# Mutating a nanobody against a Maricaulis STAS/SEC14 domain protein

The starting design is a 118-residue nanobody (VHH) that lays its framework face, CDR2 and CDR3 against a largely helical patch on a STAS/SEC14 domain-containing protein from Maricaulis.

Target sequence: MPVILEAGSPASLLLVRFSGTLAPDGAAEDLARISEESAGYSALLADWREAEIALSTIEFMSLTDDWFRMPAARLKAAHIFHAERHKDQAMLFQTKGFLVGGQFRVFSEYGEARSWLDAWTGPRA

Starting nanobody: EVQLVESGGGLVQPGGSLRLSCAASGYTFSDIAFGWYRQAPGKGREFVAAINIYGSTNYADSVKGRFTISRDNSKNTVYLQMNSLRAEDTAVYYCAAVYLPDPGRTYWGQGTQVTVSS

In silico complex, binder last:
């Protein structure tokens, strides 16, 4: 599955964009690559909106378990899912994060995700 | 490892109430966060409610105001109080647990059937 990784603004932000089909084959390798590349970043923004998630509910939950084993899951993170196509996945991902106490939130809009990530760079900082 | 046993499912009329229980063992209960999920025939498993180790709760919009998740640390048990039940609530309900020292692993119970039918 194509995964595009790039430094954001500020450079301590890792931008991740998913495209194409996320299938049981190779999904774990994609997450491992993201976690490896996340070394040296302090925050992550992951945009899933263009992905087709071809995983069953159980397969997707297993993939989120794999993610939360990885060092990248400790970063402050925003995850953006398509409001309609990814409704179930967004909920499953959000609730796993709630259970583990992760520093992340799920959004359906880029601007909201970015505002939340940038909250500590405001005038009061 | 965490072992989970659900109970309290059954047949109930629309508008009725049920309380599900999830007894947990294996690890220190206070280090475990819990969720309830459900799966209707032919559908994917969906989130219902969660409670973290601090007692904070989160609910799916479809059940908010009708269902209440709670935990009793002295009995190593998590509850789901389900009020104002509807036909749409018919599903197998699963207890899920995350042991915070090993957060990548989700433990699942066997499920308990809830059927809302007149």
């Amino acid at each position: 599955m194509p995964v595009i990784l790039e430094a954001g603004s500020p450079a301590s932000l890792l931008l991740v964009r998913f495209s194409g089909t996320l299938a049981p084959d190779g999904a774990a390798e994609d997450l491992a690559r993201i976690s490896e590349e996340s070394a040296g970043y302090s925050a992550l923004l992951a945009d899933w909106r263009e992905a087709e998630i071809a995983l069953s509910t159980i397969e997707f939950m297993s993939l989120t378990d794999d993610w939360f084993r990885m060092p990248a899951a400790r970063l402050k993170a925003a995850h953006i899912f398509h409001a309609e196509r990814h409704k179930d996945q967004a909920m499953l991902f959000q609730t796993k994060g709630f259970l583990v106490g992760g520093q992340f939130r799920v959004f359906s809009e880029y601007g909201e995700a970015r505002s939340w990530l940038d909250a500590w760079t405001g005038p009061r900082a | 490892e965490v072992q989970l046993v659900e109970s309290g499912g059954g047949l109930v009329q629309p508008g009725g109430s049920l309380r599900l229980s999830c007894a947990a063992s294996g690890y220190t209960f206070s280090d475990i966060a819990f969720g309830w999920y459900r799966q209707a025939p032919g559908k994917g498993r969906e989130f219902v409610a969660a409670i973290n180790i601090y007692g904070s709760t989160n609910y799916a919009d479809s059940v908010k105001g009708r269902f209440t998740i709670s935990r009793d640390n002295s009995k190593n048990t998590v509850y789901l109080q389900m009020n104002s039940l509807r036909a749409e609530d018919t599903a197998v309900y699963y207890c899920a647990a995350v042991y915070l020292p090993d957060p990548g692993r989700t433990y699942w119970g066997q499920g308990t059937q809830v059927t809302v039918s007149s």

Numbering runs sequentially along each chain, without an antibody scheme. Binder framework residues Y37, R45, F47 and W108 cover target T57, I58, M61, M91, L92 and T95. Binder A50, N52 and N58 gather around target F98, while binder A33 and V98 meet target L99. Further along CDR3, the binder hydrogen-bonds to target D65, R69 and K96.

Every structure and outcome here is a computed prediction, with nothing measured at the bench.

## 1. Y54D+N58R+R105G+T106S

Binder Y54 has no steady partner, N58 rests on target F98, and binder R105 skims target D65, R69 and K96. Binder T106 hydrogen-bonds to target D65 and K96. The Y54D+N58R+R105G+T106S variant shows greatly reduced predicted binding compared with the starting design.

It has no reliable pose to inspect. Disturbing the polar contacts of CDR3 is one possible cause, but the four mutations cannot be separated here.

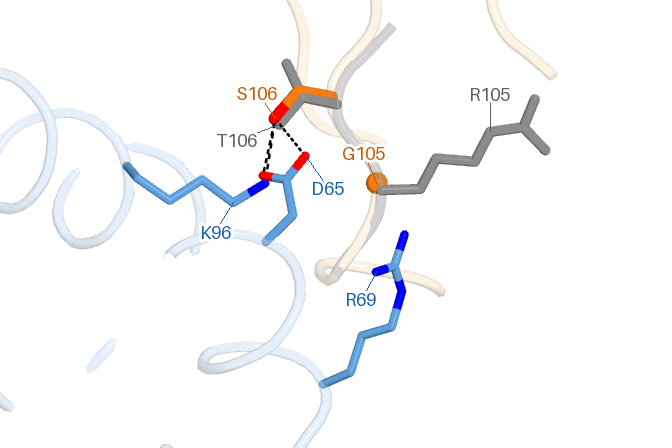
Binder T106S and R105G near target D65, R69 and K96, with old side chains gray, new ones orange and target residues blue. Only one of the repeated predictions is pictured each time, with dashes for its possible hydrogen bonds; a bond that most other predictions lack is treated as absent in the text.

## 2. A33F+T57W+V98E+P103T

Binder A33 and V98 lie against target L99, and binder T57 grazes target F98. Binder P103 touches target V100 and bonds through its backbone to target K96. Introduced together, these mutations give a predicted affinity that is severely compromised.

The placement becomes uncertain. Both a bulky ring and a negative charge could be awkward beside target L99, though neither is tested alone.

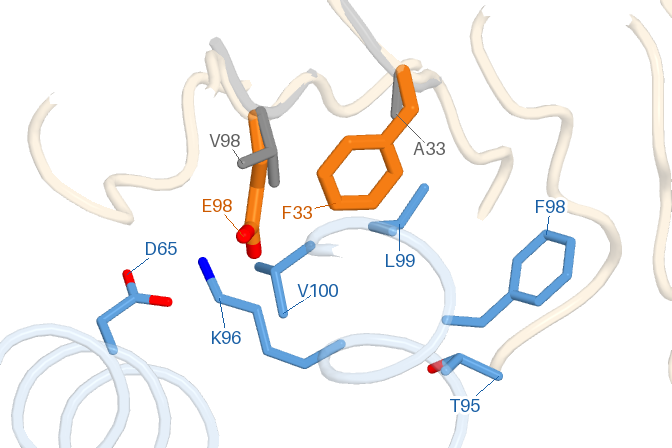
Binder V98E and A33F, laid onto the earlier design's pose, with target D65, T95, K96, F98, L99 and V100.

## 3. G104W

Binder G104, in CDR3, makes a backbone hydrogen bond to target R69. With G104W, modelled binding weakens sharply.

No convincing complex emerges. Glycine takes little room and allows unusual backbone angles, so tryptophan probably crowds the site or distorts the loop.

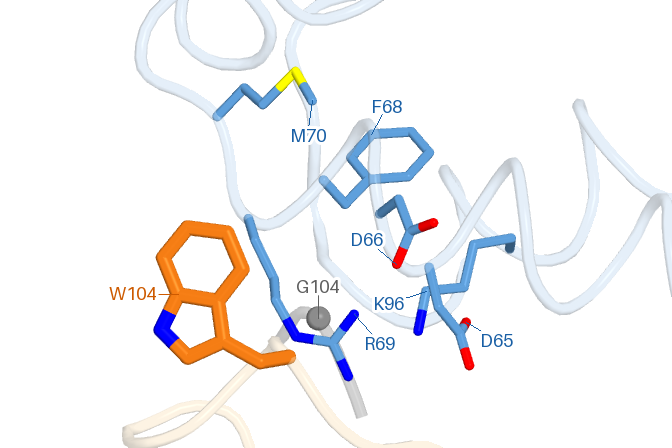
Binder G104W, laid onto the earlier design's pose, among target D65, F68, R69 and K96.

## 4. N52S

Binder N52, in CDR2, leans on the ring of target F98. The N52S candidate is predicted to be a far looser binder than the running best.

Its position on the target is unresolved. Serine is shorter than asparagine and may fail to reach the ring, which suggests that a polar side chain can matter for packing too.

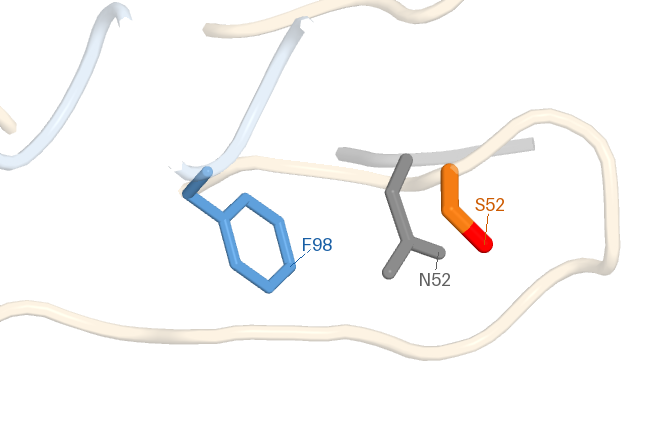
Binder N52S beside target F98.

## 5. F34L+A50V+N58D+G104S

Binder F34 brushes target L99, binder A50 and N58 flank target F98, and binder G104 bonds to target R69. After these four mutations, the expected affinity is much lower.

Without a dependable pose, the cause stays open. Extra bulk or a carboxylate near target F98 could contribute, as could a less flexible CDR3.

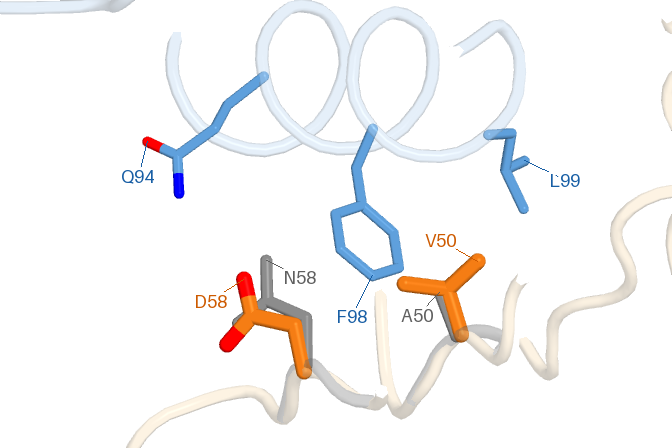
Binder N58D and A50V, laid onto the earlier design's pose, with target Q94, F98 and L99.

## 6. V98N

Binder V98, at the start of CDR3, makes a nonpolar contact with target L99. For predicted binding, V98N is strongly detrimental.

The nanobody no longer settles into a clear position. Asparagine is close to valine in size, so the likely problem is polarity: an amide needs hydrogen-bond partners that a leucine side chain cannot offer.

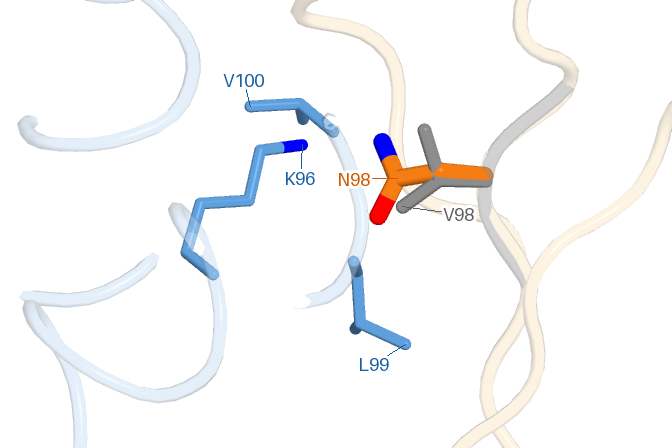
Binder V98N, laid onto the earlier design's pose, with target K96, L99 and V100.

## 7. F34N+S56I+L100M+T106R

Binder F34, S56 and L100 lightly touch the target's F98 to V100 stretch, while binder T106 bonds to target D65 and K96. This variant shows far weaker computed binding.

No trustworthy contacts can be read. Arginine might suit target D65 by charge, but it is much longer than threonine and would also approach target K96. F34N could separately unsettle the nanobody's core.

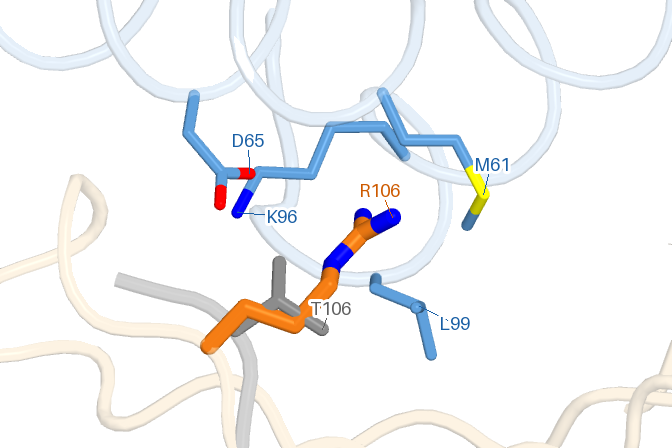
Binder T106R, laid onto the earlier design's pose, with target M61, D65, K96 and L99.

## 8. T106S

Binder T106 holds target D65 through backbone and side chain, and also bonds to target K96. On its own, T106S gives a predicted affinity that is badly compromised.

The pose is uncertain even though serine keeps the hydroxyl. Threonine's methyl group may orient that hydroxyl or steady the loop. This mutation alone could account for candidate 1, and the starting design remains the running best.

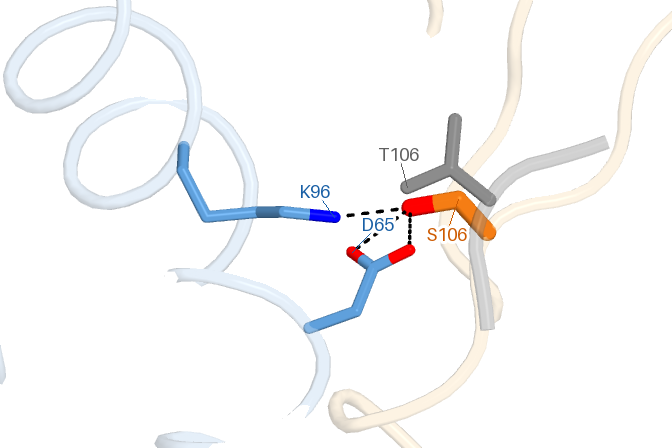
Binder T106S with target D65 and K96.

## 9. P103R

Binder P103 sits against target V100, with its backbone bonded to target K96. With P103R, predicted binding improves, and the mutation is carried forward.

Binder R103 keeps those contacts, while the backbone bond of binder G104 moves from target R69 to target K96. The arginine lies near target R74, so simple charge attraction is an unlikely explanation. Removing the proline ring may let the loop settle better while the long side chain preserves packing.

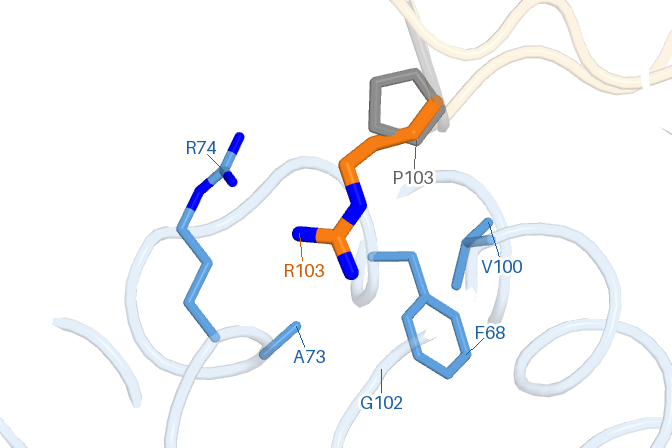
Binder P103R with target F68, A73, R74, V100 and G102.

## 10. I51T+N52R+S56P+G104F

Binder N52 contacts target F98, with binder I51 and S56 at the margin, and binder G104 now bonds to target K96. This candidate is modelled as a much looser binder than the running best.

It cannot be placed with confidence. Binder positions 52 and 104 have each been sensitive to a single mutation, so large side chains there are plausible culprits, although proline could also reshape CDR2.

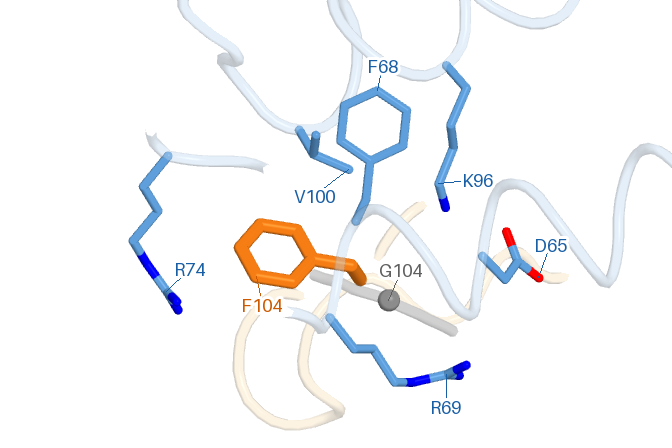
Binder G104F among target D65, F68, R69, R74, K96 and V100.

## 11. L100A

In the running best, the binder's CDR3 residue L100 rests against target V100. After L100A, the predicted affinity is about the same, and the mutation is not kept.

Alanine makes no steady contact, and binder Y37 loses its packing against target L92. The leucine's contact appears to contribute little.

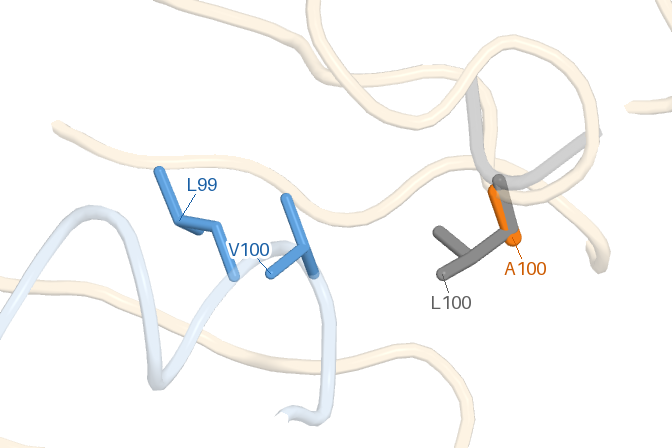
Binder L100A near target L99 and V100.

## 12. S56Y

Binder S56, in CDR2, only just reaches target F98. For modelled binding, S56Y is essentially neutral, so serine stays.

Tyrosine makes the same glancing contact. Two nearby aromatic rings need suitable geometry to stack, and these apparently lack it.

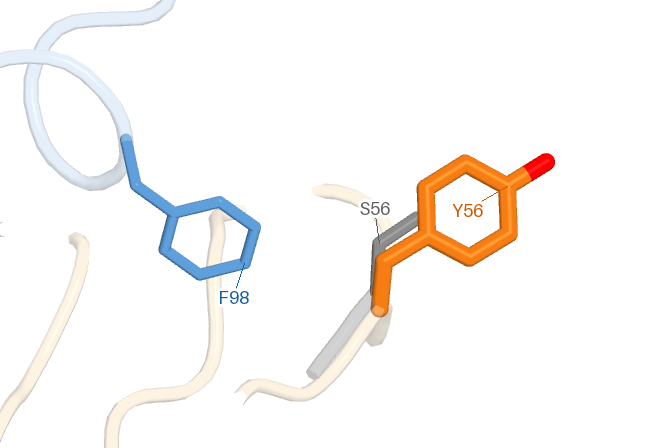
Binder S56Y beside target F98.

## 13. G104S

The backbone of binder G104 hydrogen-bonds to target K96. The G104S variant shows reduced predicted binding and is set aside.

Serine lies against target R69, but the bond to target K96 is gone. In this version of the loop, even a small side chain may shift the backbone.

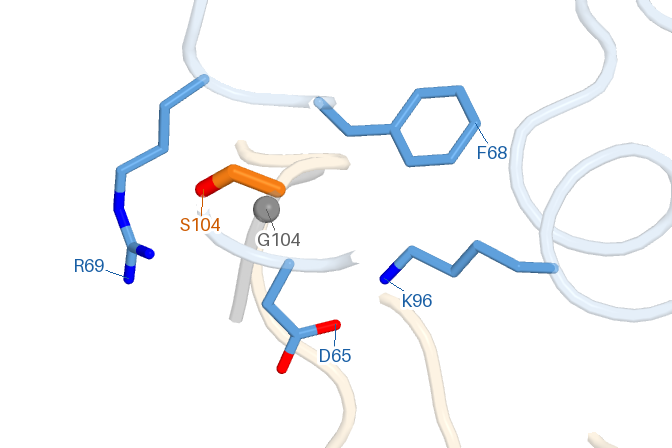
Binder G104S with target D65, F68, R69 and K96.

## 14. N58L

Binder N58 presents a polar amide to target F98. Introduced into the binder, N58L gives an improved computed affinity and joins P103R in the running best.

Leucine meets the same ring, and no contacts change elsewhere. The likely gain is chemical fit, since leucine covers an aromatic surface without the cost of stripping water from an amide.

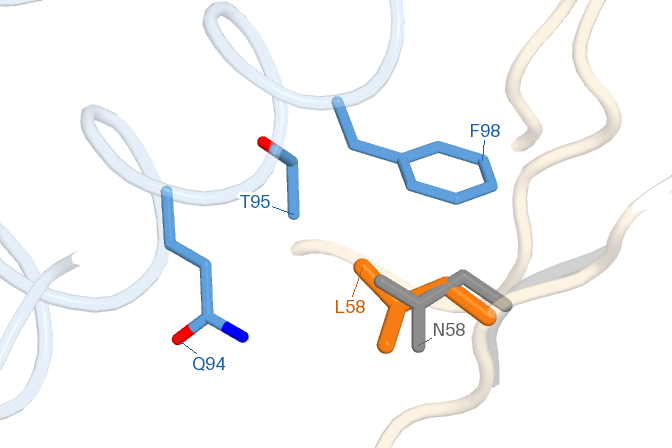
Binder N58L with target Q94, T95 and F98.

## 15. A33G

Binder A33, in CDR1, sits against target L99. With A33G, predicted binding holds roughly steady, and the running best is unchanged.

Glycine hardly reaches that leucine, but binder A50 now contacts it and binder S56 closes on target F98. Binder R103 loses its backbone bond to target K96. These gains and losses may cancel.

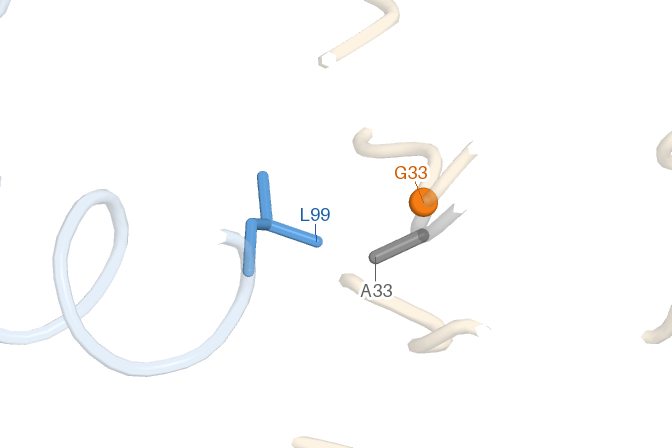
Binder A33G beside target L99.

## 16. A33G+S56N+L100V+G104S

Binder A33 contacts target L99, binder S56 skims target F98, and binder L100 skims target L99 and V100. In the current pose, binder G104 only brushes target D65, F68, R69 and K96. The combination is predicted to bind more tightly than the running best, and all four mutations are carried forward.

Binder N56 packs against target F98, binder S104 makes a backbone bond to target K96, and binder R105 gains contact with target D65. Binder G33 and V100 touch only lightly. Hydrogen bonds are lost from binder Y37 to target T95, and from binder R103 and T106 to target K96.

No single mutation can take the credit. On earlier backgrounds A33G is neutral and G104S unfavorable, so the neighboring changes may let the loops accommodate serine differently.

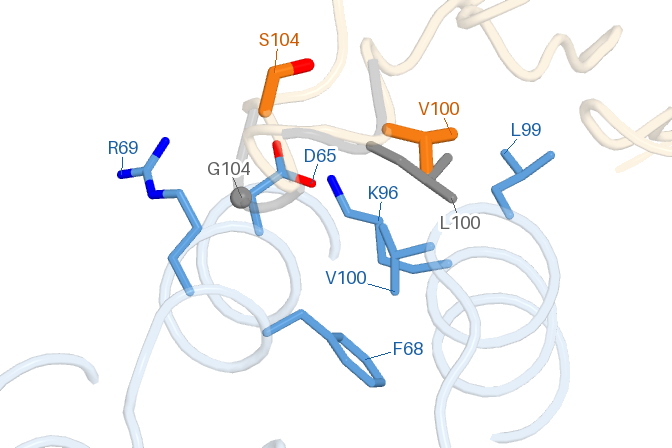
Binder G104S and L100V with target D65, F68, R69, K96, L99 and V100.

## 17. T106N

Binder T106 still bonds to target D65 through both backbone and side chain. After T106N, the expected affinity is far lower, and threonine stays.

Asparagine merely grazes target M61, D65 and K96. Binder R45 also loses target I58, while binder L58 gains target T95. Together with T106S, this suggests that the site needs threonine's branched shape as well as its polarity.

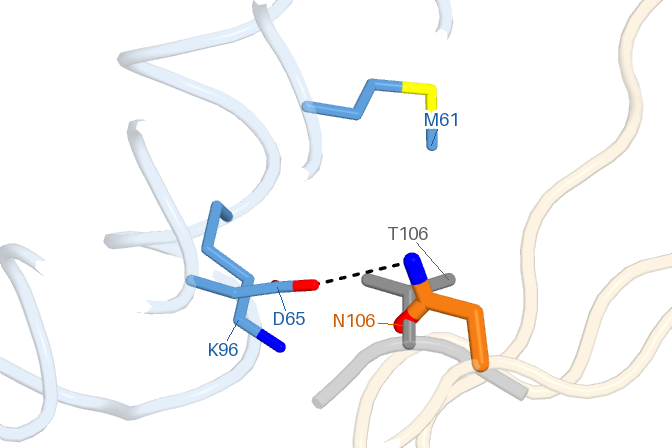
Binder T106N with target M61, D65 and K96.

## 18. Y59W

Binder Y59, at the end of CDR2, has only marginal contact with target M91. For predicted binding, Y59W is about neutral and is not adopted.

Tryptophan remains just as peripheral, although binder L58 picks up target T95. The larger ring probably has little target surface within reach.

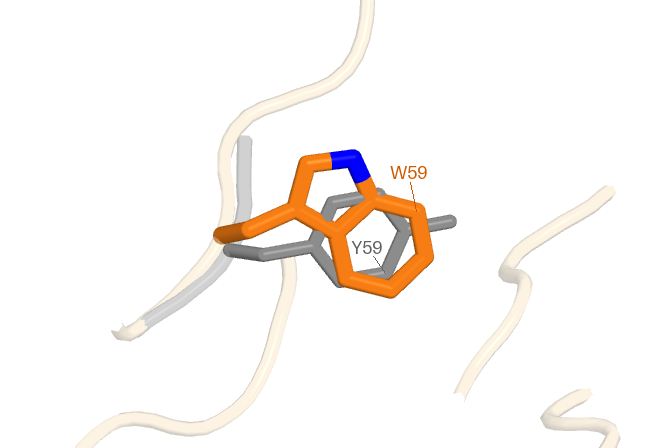
Binder Y59W, with no target residue close enough to be drawn.

## The resulting design and what the target favors

The overall best is candidate 16, which carries A33G+S56N+N58L+L100V+P103R+G104S. It is predicted to bind far better than the starting design, with a confidently modelled interface.

Final nanobody: EVQLVESGGGLVQPGGSLRLSCAASGYTFSDIGFGWYRQAPGKGREFVAAINIYGNTLYADSVKGRFTISRDNSKNTVYLQMNSLRAEDTAVYYCAAVYVPDRSRTYWGQGTQVTVSS

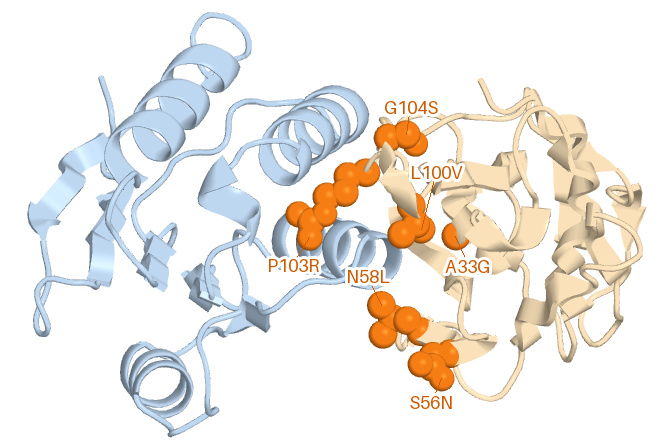
The whole final complex, with the target pale blue, the binder pale orange and side chains that differ from the start as orange spheres.

The predictions favor close packing around target F98, supplied by binder A50, N52, N56 and L58. Leucine is preferred over asparagine at binder position 58, while position 52 does much better with asparagine than serine. Binder V98, which ends up against target K96, is best kept nonpolar. Framework residues Y37, R45, F47 and W108 cover the adjoining helical surface, though no candidate tests them.

In the binder's CDR3, the predictions favor threonine at 106 for bonding to target D65, and arginine at 103. In the final complex that arginine hydrogen-bonds to the backbone of target F68 and G101 and lies against target R74 and V100. Binder position 104 suits a small residue whose backbone can reach target K96, with serine favored only alongside other mutations.

The binder changes to avoid are bulk at 104, polarity at 98, shortening at 52 and even conservative replacements at 106. Larger aromatic rings at binder positions 56 and 59 are tolerated but bring no predicted gain.